# Side-chain swaps in a minibinder against nitrite reductase

The target is nitrite reductase (NO-forming) from Cytophagales, possibly a single domain of it.

Target sequence: MKFKQYWTHGRMLYKKHCIGCHQNDGSGLAQLIPPLAGADFLENRERVVCVIKHGQQGEVVVNGITYNGVMPASPQLQALDIAEIATYILNSWGNEGGFLGVQEAEAMLKNCKEKE

Starting minibinder: NEEIERINMNNFLEVVKEAIRSGKVPFDKELLREIIKAILKVVETEEDLMKEFEKELLKEFKKDKDLRKELRKQVKKALKEIKKRKQ

Structure prediction before any mutation:
Amino acid sequence: MKFKQYWTHGRMLYKKHCIGCHQNDGSGLAQLIPPLAGADFLENRERVVCVIKHGQQGEVVVNGITYNGVMPASPQLQALDIAEIATYILNSWGNEGGFLGVQEAEAMLKNCKEKE
Amino acid sequence: NEEIERINMNNFLEVVKEAIRSGKVPFDKELLREIIKAILKVVETEEDLMKEFEKELLKEFKKDKDLRKELRKQVKKALKEIKKRKQ
């Protein structure tokens, strides 16, 4: 029940904030925007939470491919929003990452470190 | 919904602008065509948003005649597609 609510709300938030770049199918865009569907990056759940909130700069390797674009921060998104978006991403397109709750997201957000 | 289309267009546009300005992502006609295909999925019904996207990218390609020409060509095709969707 709680998982389904997070996934459904996460999908709505994904469509509002993420879909323009990562696409409806999580495929990203060539060498510019990394995929989320089947992405090995998702193995690091804390990093996923932190990147959603604070963005990403510098090189990142996803499924063996190097991306060096900039993902903008989303400072307006709060811990519940991020938990819901992450739950959607982690459990869509064949991904099987499991539930990410708001308390888990809150703890992860406290440990985020700015990196370039 | 125009609000959602605008939010996603603005987010995507900023990512594209940063990629162009950084010079760390090779920008060629093929990537530009993929970018226009992607944004067409986002600004499905709003011609004004597509024109705004074009205007902002033209500012980034001031010195590249081939990319400016390709951008205008691809946006013209995208605008025709948006008009068909509204009929």

Every structure here, and every gain, loss or tie, is computed rather than measured.

## Step 1: V15F/E34V/I35Y

Computed binding goes down sharply with V15F/E34V/I35Y. In the starting binder, V15 rests against target L32 and I33, while E34 and I35 graze target L29. The variant cannot be placed reliably, perhaps because the new aromatic rings crowd this hydrophobic patch.

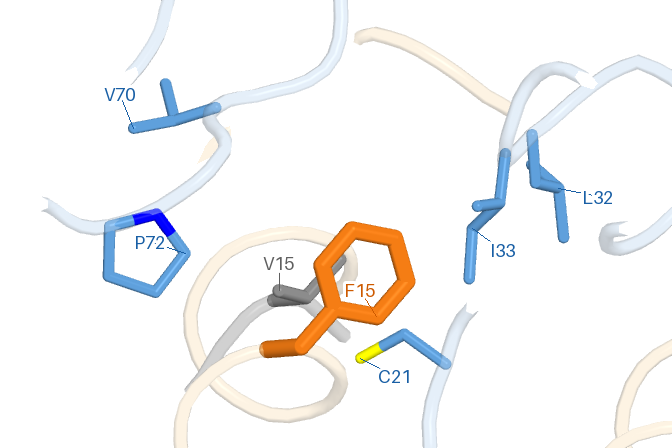
Binder swap V15F near target L32, I33 and P72, with the old side chain gray, the new one orange and target residues blue. In every panel, a dashed line is a polar contact in that particular model; the text goes by what most predictions agree on, which may be fewer bonds.

## Step 2: F12L/I35T

The predicted effect of F12L/I35T is positive, and this becomes the parent sequence against which further swaps are judged. Binder F12 reached target C21, L29 and I33, whereas leucine keeps only C21; T35 just brushes target L29. Meanwhile, binder L31 gains target L32 and binder V42 gains target I19. Smaller side chains may let the helices settle differently, though neither swap can be credited alone.

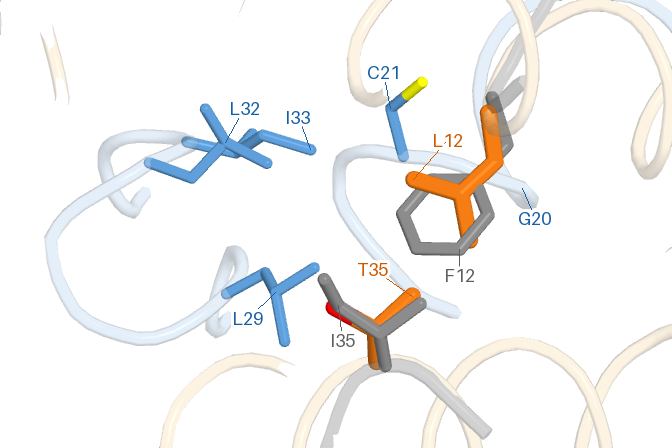
F12L/I35T beside target C21, L29, L32 and I33.

## Step 3: I7V/L12I/T35I

I7V/L12I/T35I ranks far worse than the parent sequence. Binder I35 meets target L32, but V7 loosens its hold on target K16 and I12 shifts from target C21 to G20. Hydrogen bonds from binder N8 to the target backbone at K16 and G20 vanish, as does that from binder N11 to target H17. Changing the branched side chains may displace the first helix.

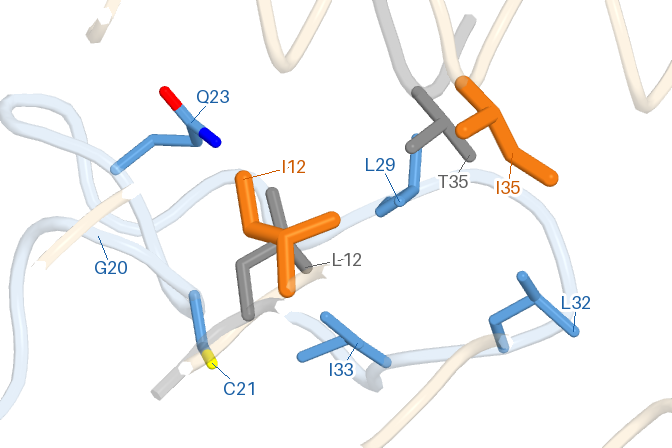
L12I/T35I with target G20, C21, L29 and L32.

## Step 4: E18F/A19K

Predicted binding is much weaker for E18F/A19K. Binder E18 had lain against target V70, and A19 at the edge of target L32. No dependable complex emerges, so a poor fit of the ring or the long, charged lysine remains conjecture.

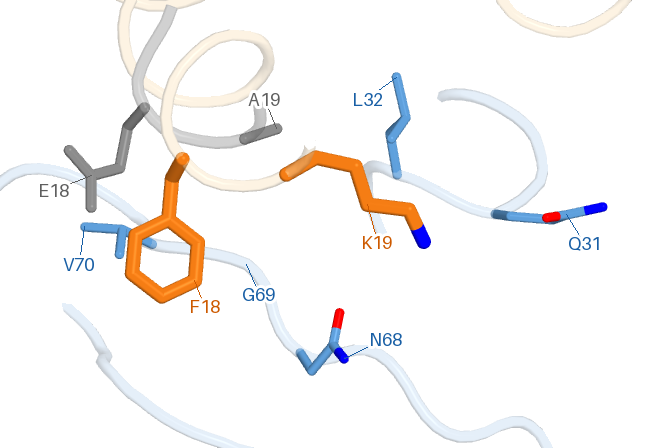
E18F/A19K near target L32 and V70.

## Step 5: T35Y/A38N

T35Y/A38N is greatly inferior by the score. In the parent sequence, A38 sits against target L29 and T35 skims it; the variant's placement is uncertain. Tyrosine at 35 again accompanies a large loss, though polar asparagine may also suit the target leucine poorly.

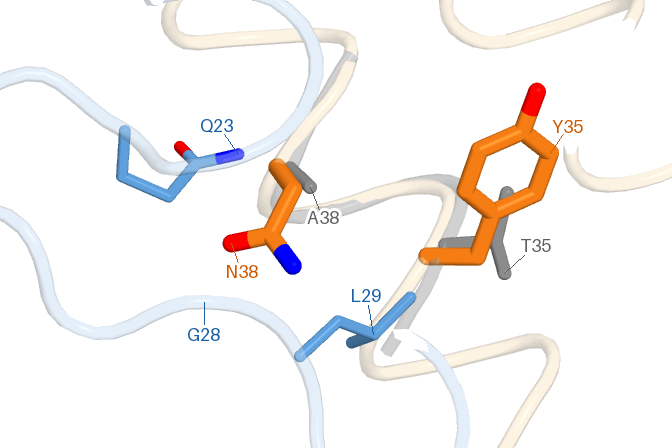
T35Y/A38N around target Q23, G28 and L29.

## Step 6: L12E/V16A/V25A

With L12E/V16A/V25A, computed binding goes down steeply. Binder L12 had covered target C21, with V25 against target L32 and V16 marginally so. The model finds no convincing arrangement, plausibly because the swaps add charge to a nonpolar contact while trimming hydrophobic surface.

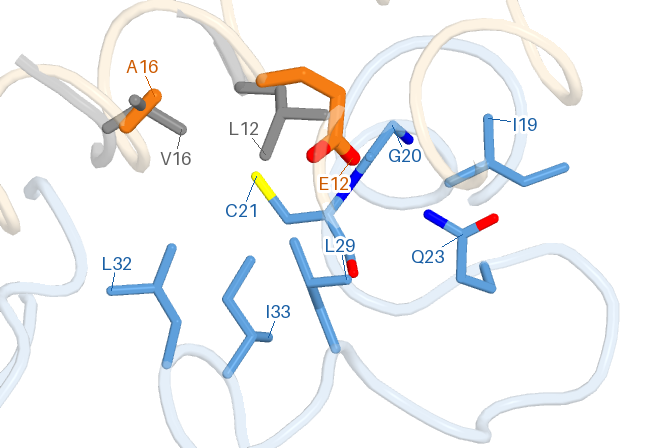
L12E/V16A laid onto the parent sequence's pose, near target C21 and L32.

## Step 7: T35I/V43I

T35I/V43I ranks better and becomes the parent sequence. Isoleucine at 35 engages target L29 and L32, a natural hydrophobic match, while position 43 has no stable target contact before or after. Binder E14 and V15 gain target P72, and the backbone of binder P26 hydrogen-bonds to target Q31, although binder L31 eases off target L32. T35I also appears in step 3, suggesting that the loss there involved its companion swaps.

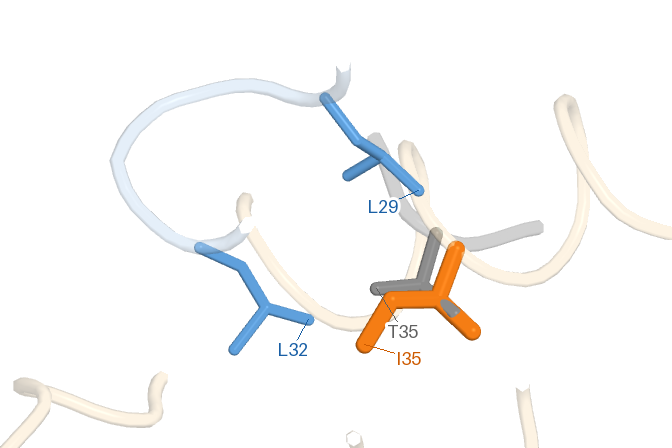
T35I beside target L29 and L32.

## Step 8: I7Y/V25A/L31I

I7Y/V25A/L31I has a strongly negative predicted effect. Binder I7 had leaned on target K16 and V25 on target L32, with L31 lightly skirting target residues 29–32. The variant has no trustworthy pose. V25A recurs from step 6, hinting that this loop needs more than a methyl group, but it is never tested alone.

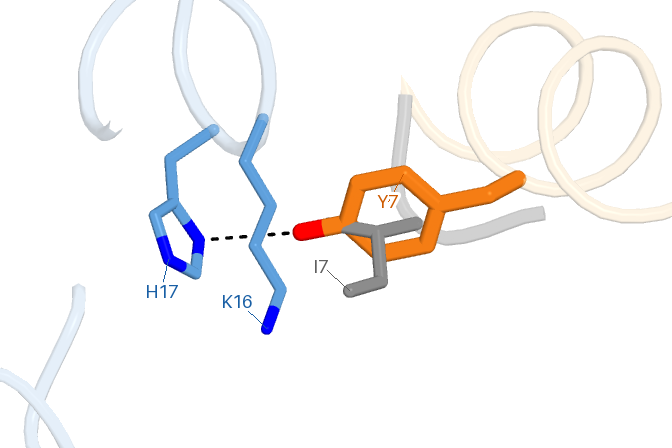
I7Y near target K16 and H17.

## Step 9: I4E/N8Q

Predicted binding is weaker with I4E/N8Q. Binder E4 gives up isoleucine's contact with target K16, despite their opposite charges. The longer Q8 still hydrogen-bonds to the target backbone at K15, K16 and G20, but no longer at I19. Binder I7, N11 and E14 also lose contacts, which new ones from binder L12 to target L29 and binder E34 to target A30 apparently cannot offset.

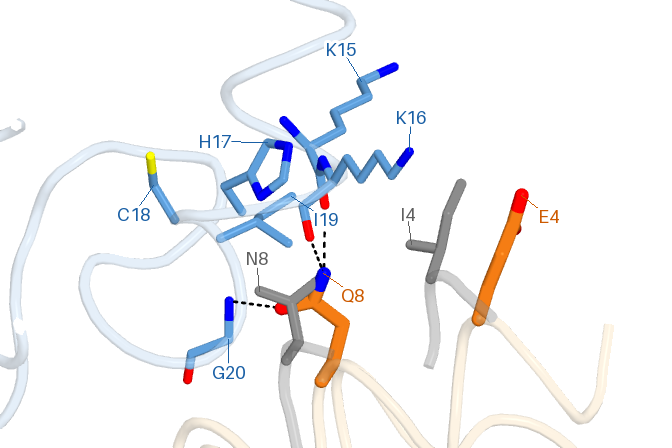
I4E/N8Q along target K15, K16, I19 and G20.

## Step 10: I7T/V15I

I7T/V15I ranks far worse. Binder T7 leaves target K16, and I15 keeps target I33 but trades L32 and P72 for C21. Binder L31 regains target L32, yet I4 loses target K16 and N8 loses its backbone bonds to target K15 and K16. Even one extra carbon at 15 may shift the helix, though the threonine could share responsibility.

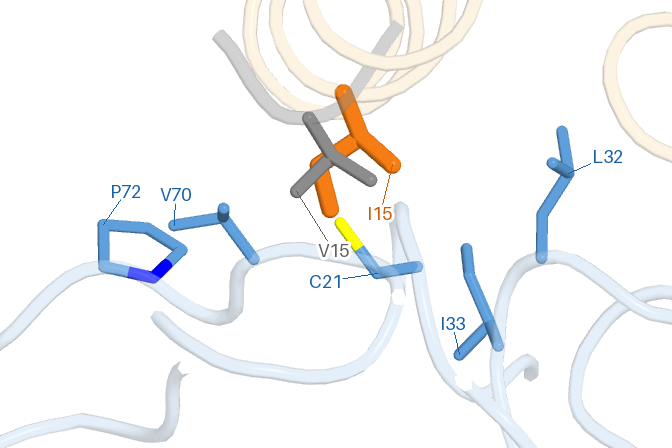
V15I among target C21, L32, I33 and P72.

## Step 11: E14K/I39F/F61L

Computed binding goes up with E14K/I39F/F61L, and all three swaps are carried forward. Binder K14 lies against target P72 as glutamate did, while positions 39 and 61 make no lasting target contact in either form. The contacts do not explain the gain; altered charge or packing within the binder might.

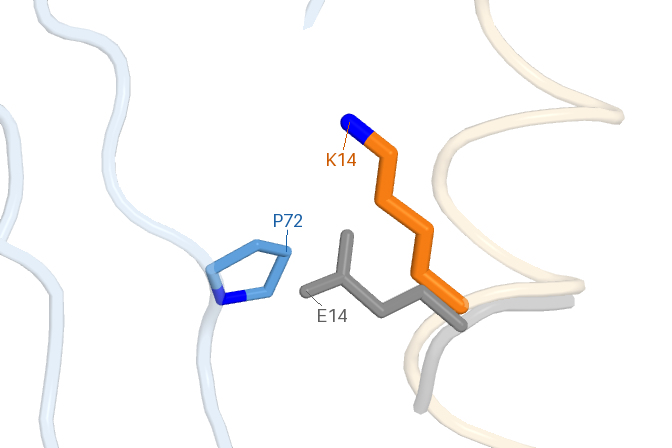
E14K beside target P72.

## Step 12: I35V/V42G

The predicted effect of I35V/V42G is roughly neutral, and the parent sequence stays. Binder V35 keeps target L29 but loses L32, G42 abandons target G20, and binder N8 drops its bond to the target I19 backbone. These particular contacts therefore seem dispensable.

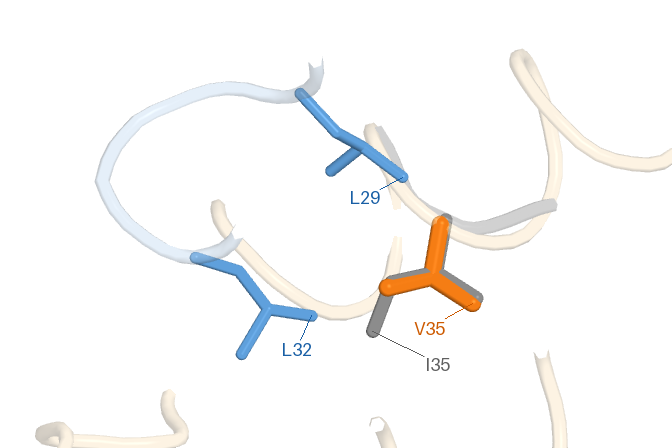
I35V next to target L29 and L32.

## Step 13: V25L/E34D/V42L

V25L/E34D/V42L is inferior by the score. Binder L25 adds target Q31 to its L32 contact, but neighbouring binder K24 loses target N68. Binder D34 remains peripheral and L42 stays on target G20. The larger leucine may nudge the binder's loop out of position.

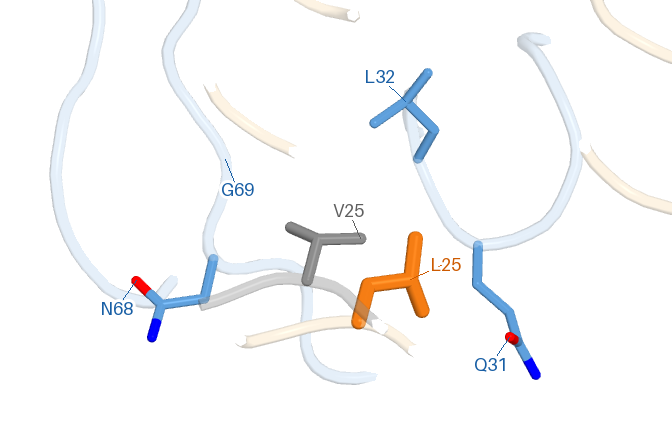
V25L near target Q31, L32 and N68.

## Step 14: N8E/L12Y

Predicted binding is far weaker for N8E/L12Y. Binder N8 had hydrogen-bonded to the target backbone at K15, K16, I19 and G20, with L12 against target C21. The variant cannot be positioned with confidence. Glutamate lacks the amide hydrogens that backbone carbonyls accept, a plausible cause, and tyrosine adds polar bulk.

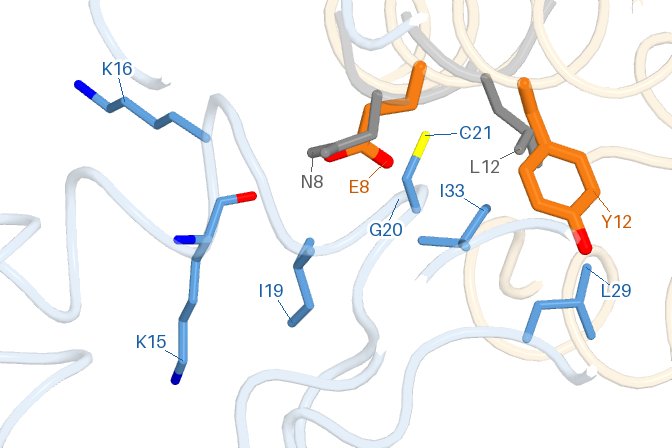
N8E/L12Y facing target K15, K16, G20 and C21.

## Step 15: N8V/E34L

N8V/E34L sends computed binding down sharply. Binder V8, whose side chain cannot hydrogen-bond, only grazes target K15, K16 and G20, and binder V42 slides from target G20 to I19. Binder L34 stays as marginal to target L29 and A30 as glutamate was, making the lost asparagine bonds the likelier explanation.

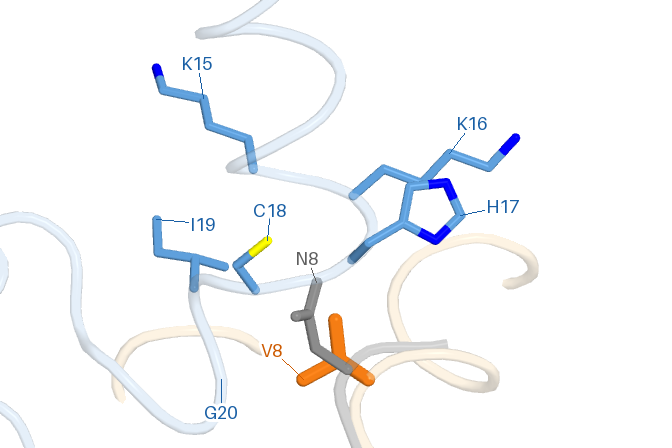
N8V opposite target K15, K16 and G20.

## Step 16: V15L/E18R

For V15L/E18R, the predicted effect is heavily negative. Binder V15 had nestled among target L32, I33 and P72, with E18 against target V70; no reliable pose remains. Every enlargement tried at 15 accompanies a large loss, suggesting a tight space, although the charge reversal at 18 may contribute.

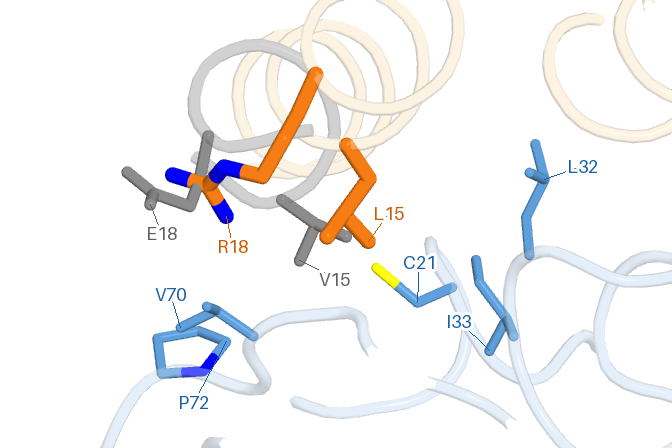
V15L/E18R around target L32, I33, V70 and P72.

## Step 17: I7T/E34R

I7T/E34R ranks worse. Binder T7 only brushes target K16 and H17, while R34 stays on the fringe of target L29 and A30. As with valine earlier, a shorter side chain at 7 probably covers less of the lysine's hydrocarbon stem.

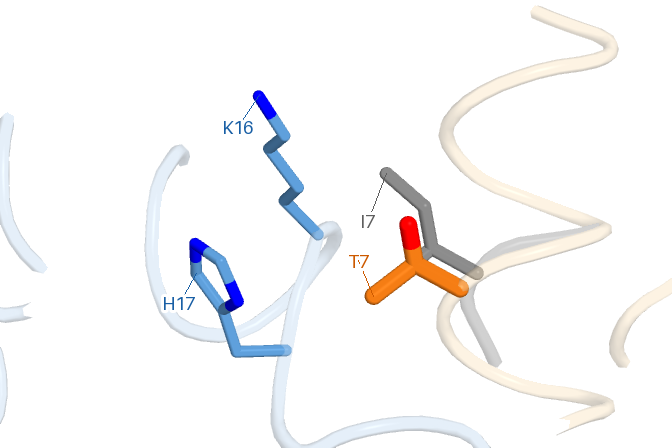
I7T beside target K16 and H17.

## Step 18: E34L/I35A

Predicted binding is much weaker with E34L/I35A, and the parent sequence stands. Binder I35 had bridged target L29 and L32, with E34 hardly involved; the variant's placement is unresolved. Alanine may be too small where valine and threonine were tolerated, but E34L also features in step 15's loss.

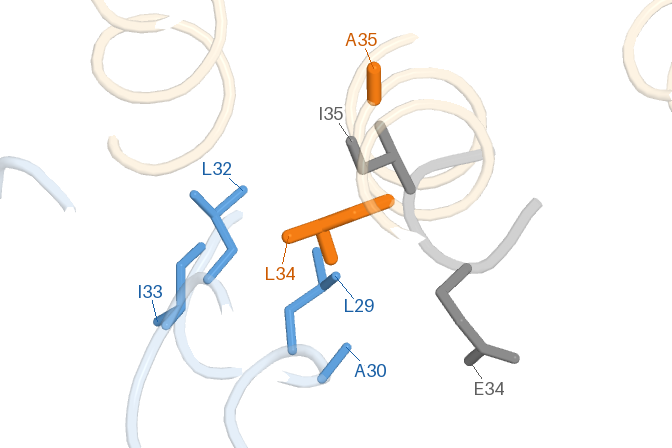
E34L/I35A laid onto the parent sequence's pose, near target L29, A30 and L32.

## The resulting design

The best design is that of step 11, which ranks far better than the start and has a confidently predicted interface. It carries F12L/E14K/I39F/V43I/F61L, with position 35 back at isoleucine.

Final minibinder: NEEIERINMNNLLKVVKEAIRSGKVPFDKELLREIIKAFLKVIETEEDLMKEFEKELLKELKKDKDLRKELRKQVKKALKEIKKRKQ

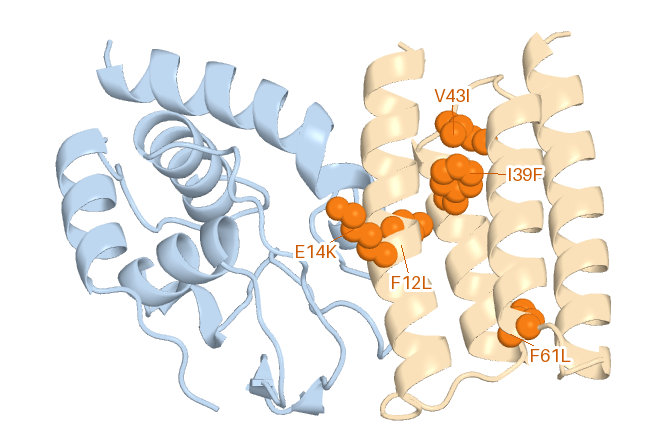
The whole final complex, with the target pale blue, the binder pale orange and side chains that differ from the start as orange spheres.

## What the predictions favor

Because swaps always came in groups, single-position preferences are inferences. The predictions favor a first helix anchored by asparagine at 8, bonding to the target backbone at K15, K16, I19 and G20, with binder N11 bonding to that of target H17. Isoleucines at binder positions 4 and 7 cover target K16, and leucine at 12 suits target C21.

The target's hydrophobic surface favors modest aliphatic side chains on the binder: valine at 15 against L32, I33 and P72, valine at 25 against L32, and isoleucine or valine at 35 and alanine at 38 against L29. At the rim, binder K14, E18 and K24 meet target P72, V70 and N68, respectively, while binder position 42 tolerates glycine.

The predictions argue against replacing binder N8, shortening I7, enlarging V15, or placing glutamate or tyrosine at 12 and tyrosine or alanine at 35. No variant that changes binder E18, V25 or even the peripheral E34 ranks better.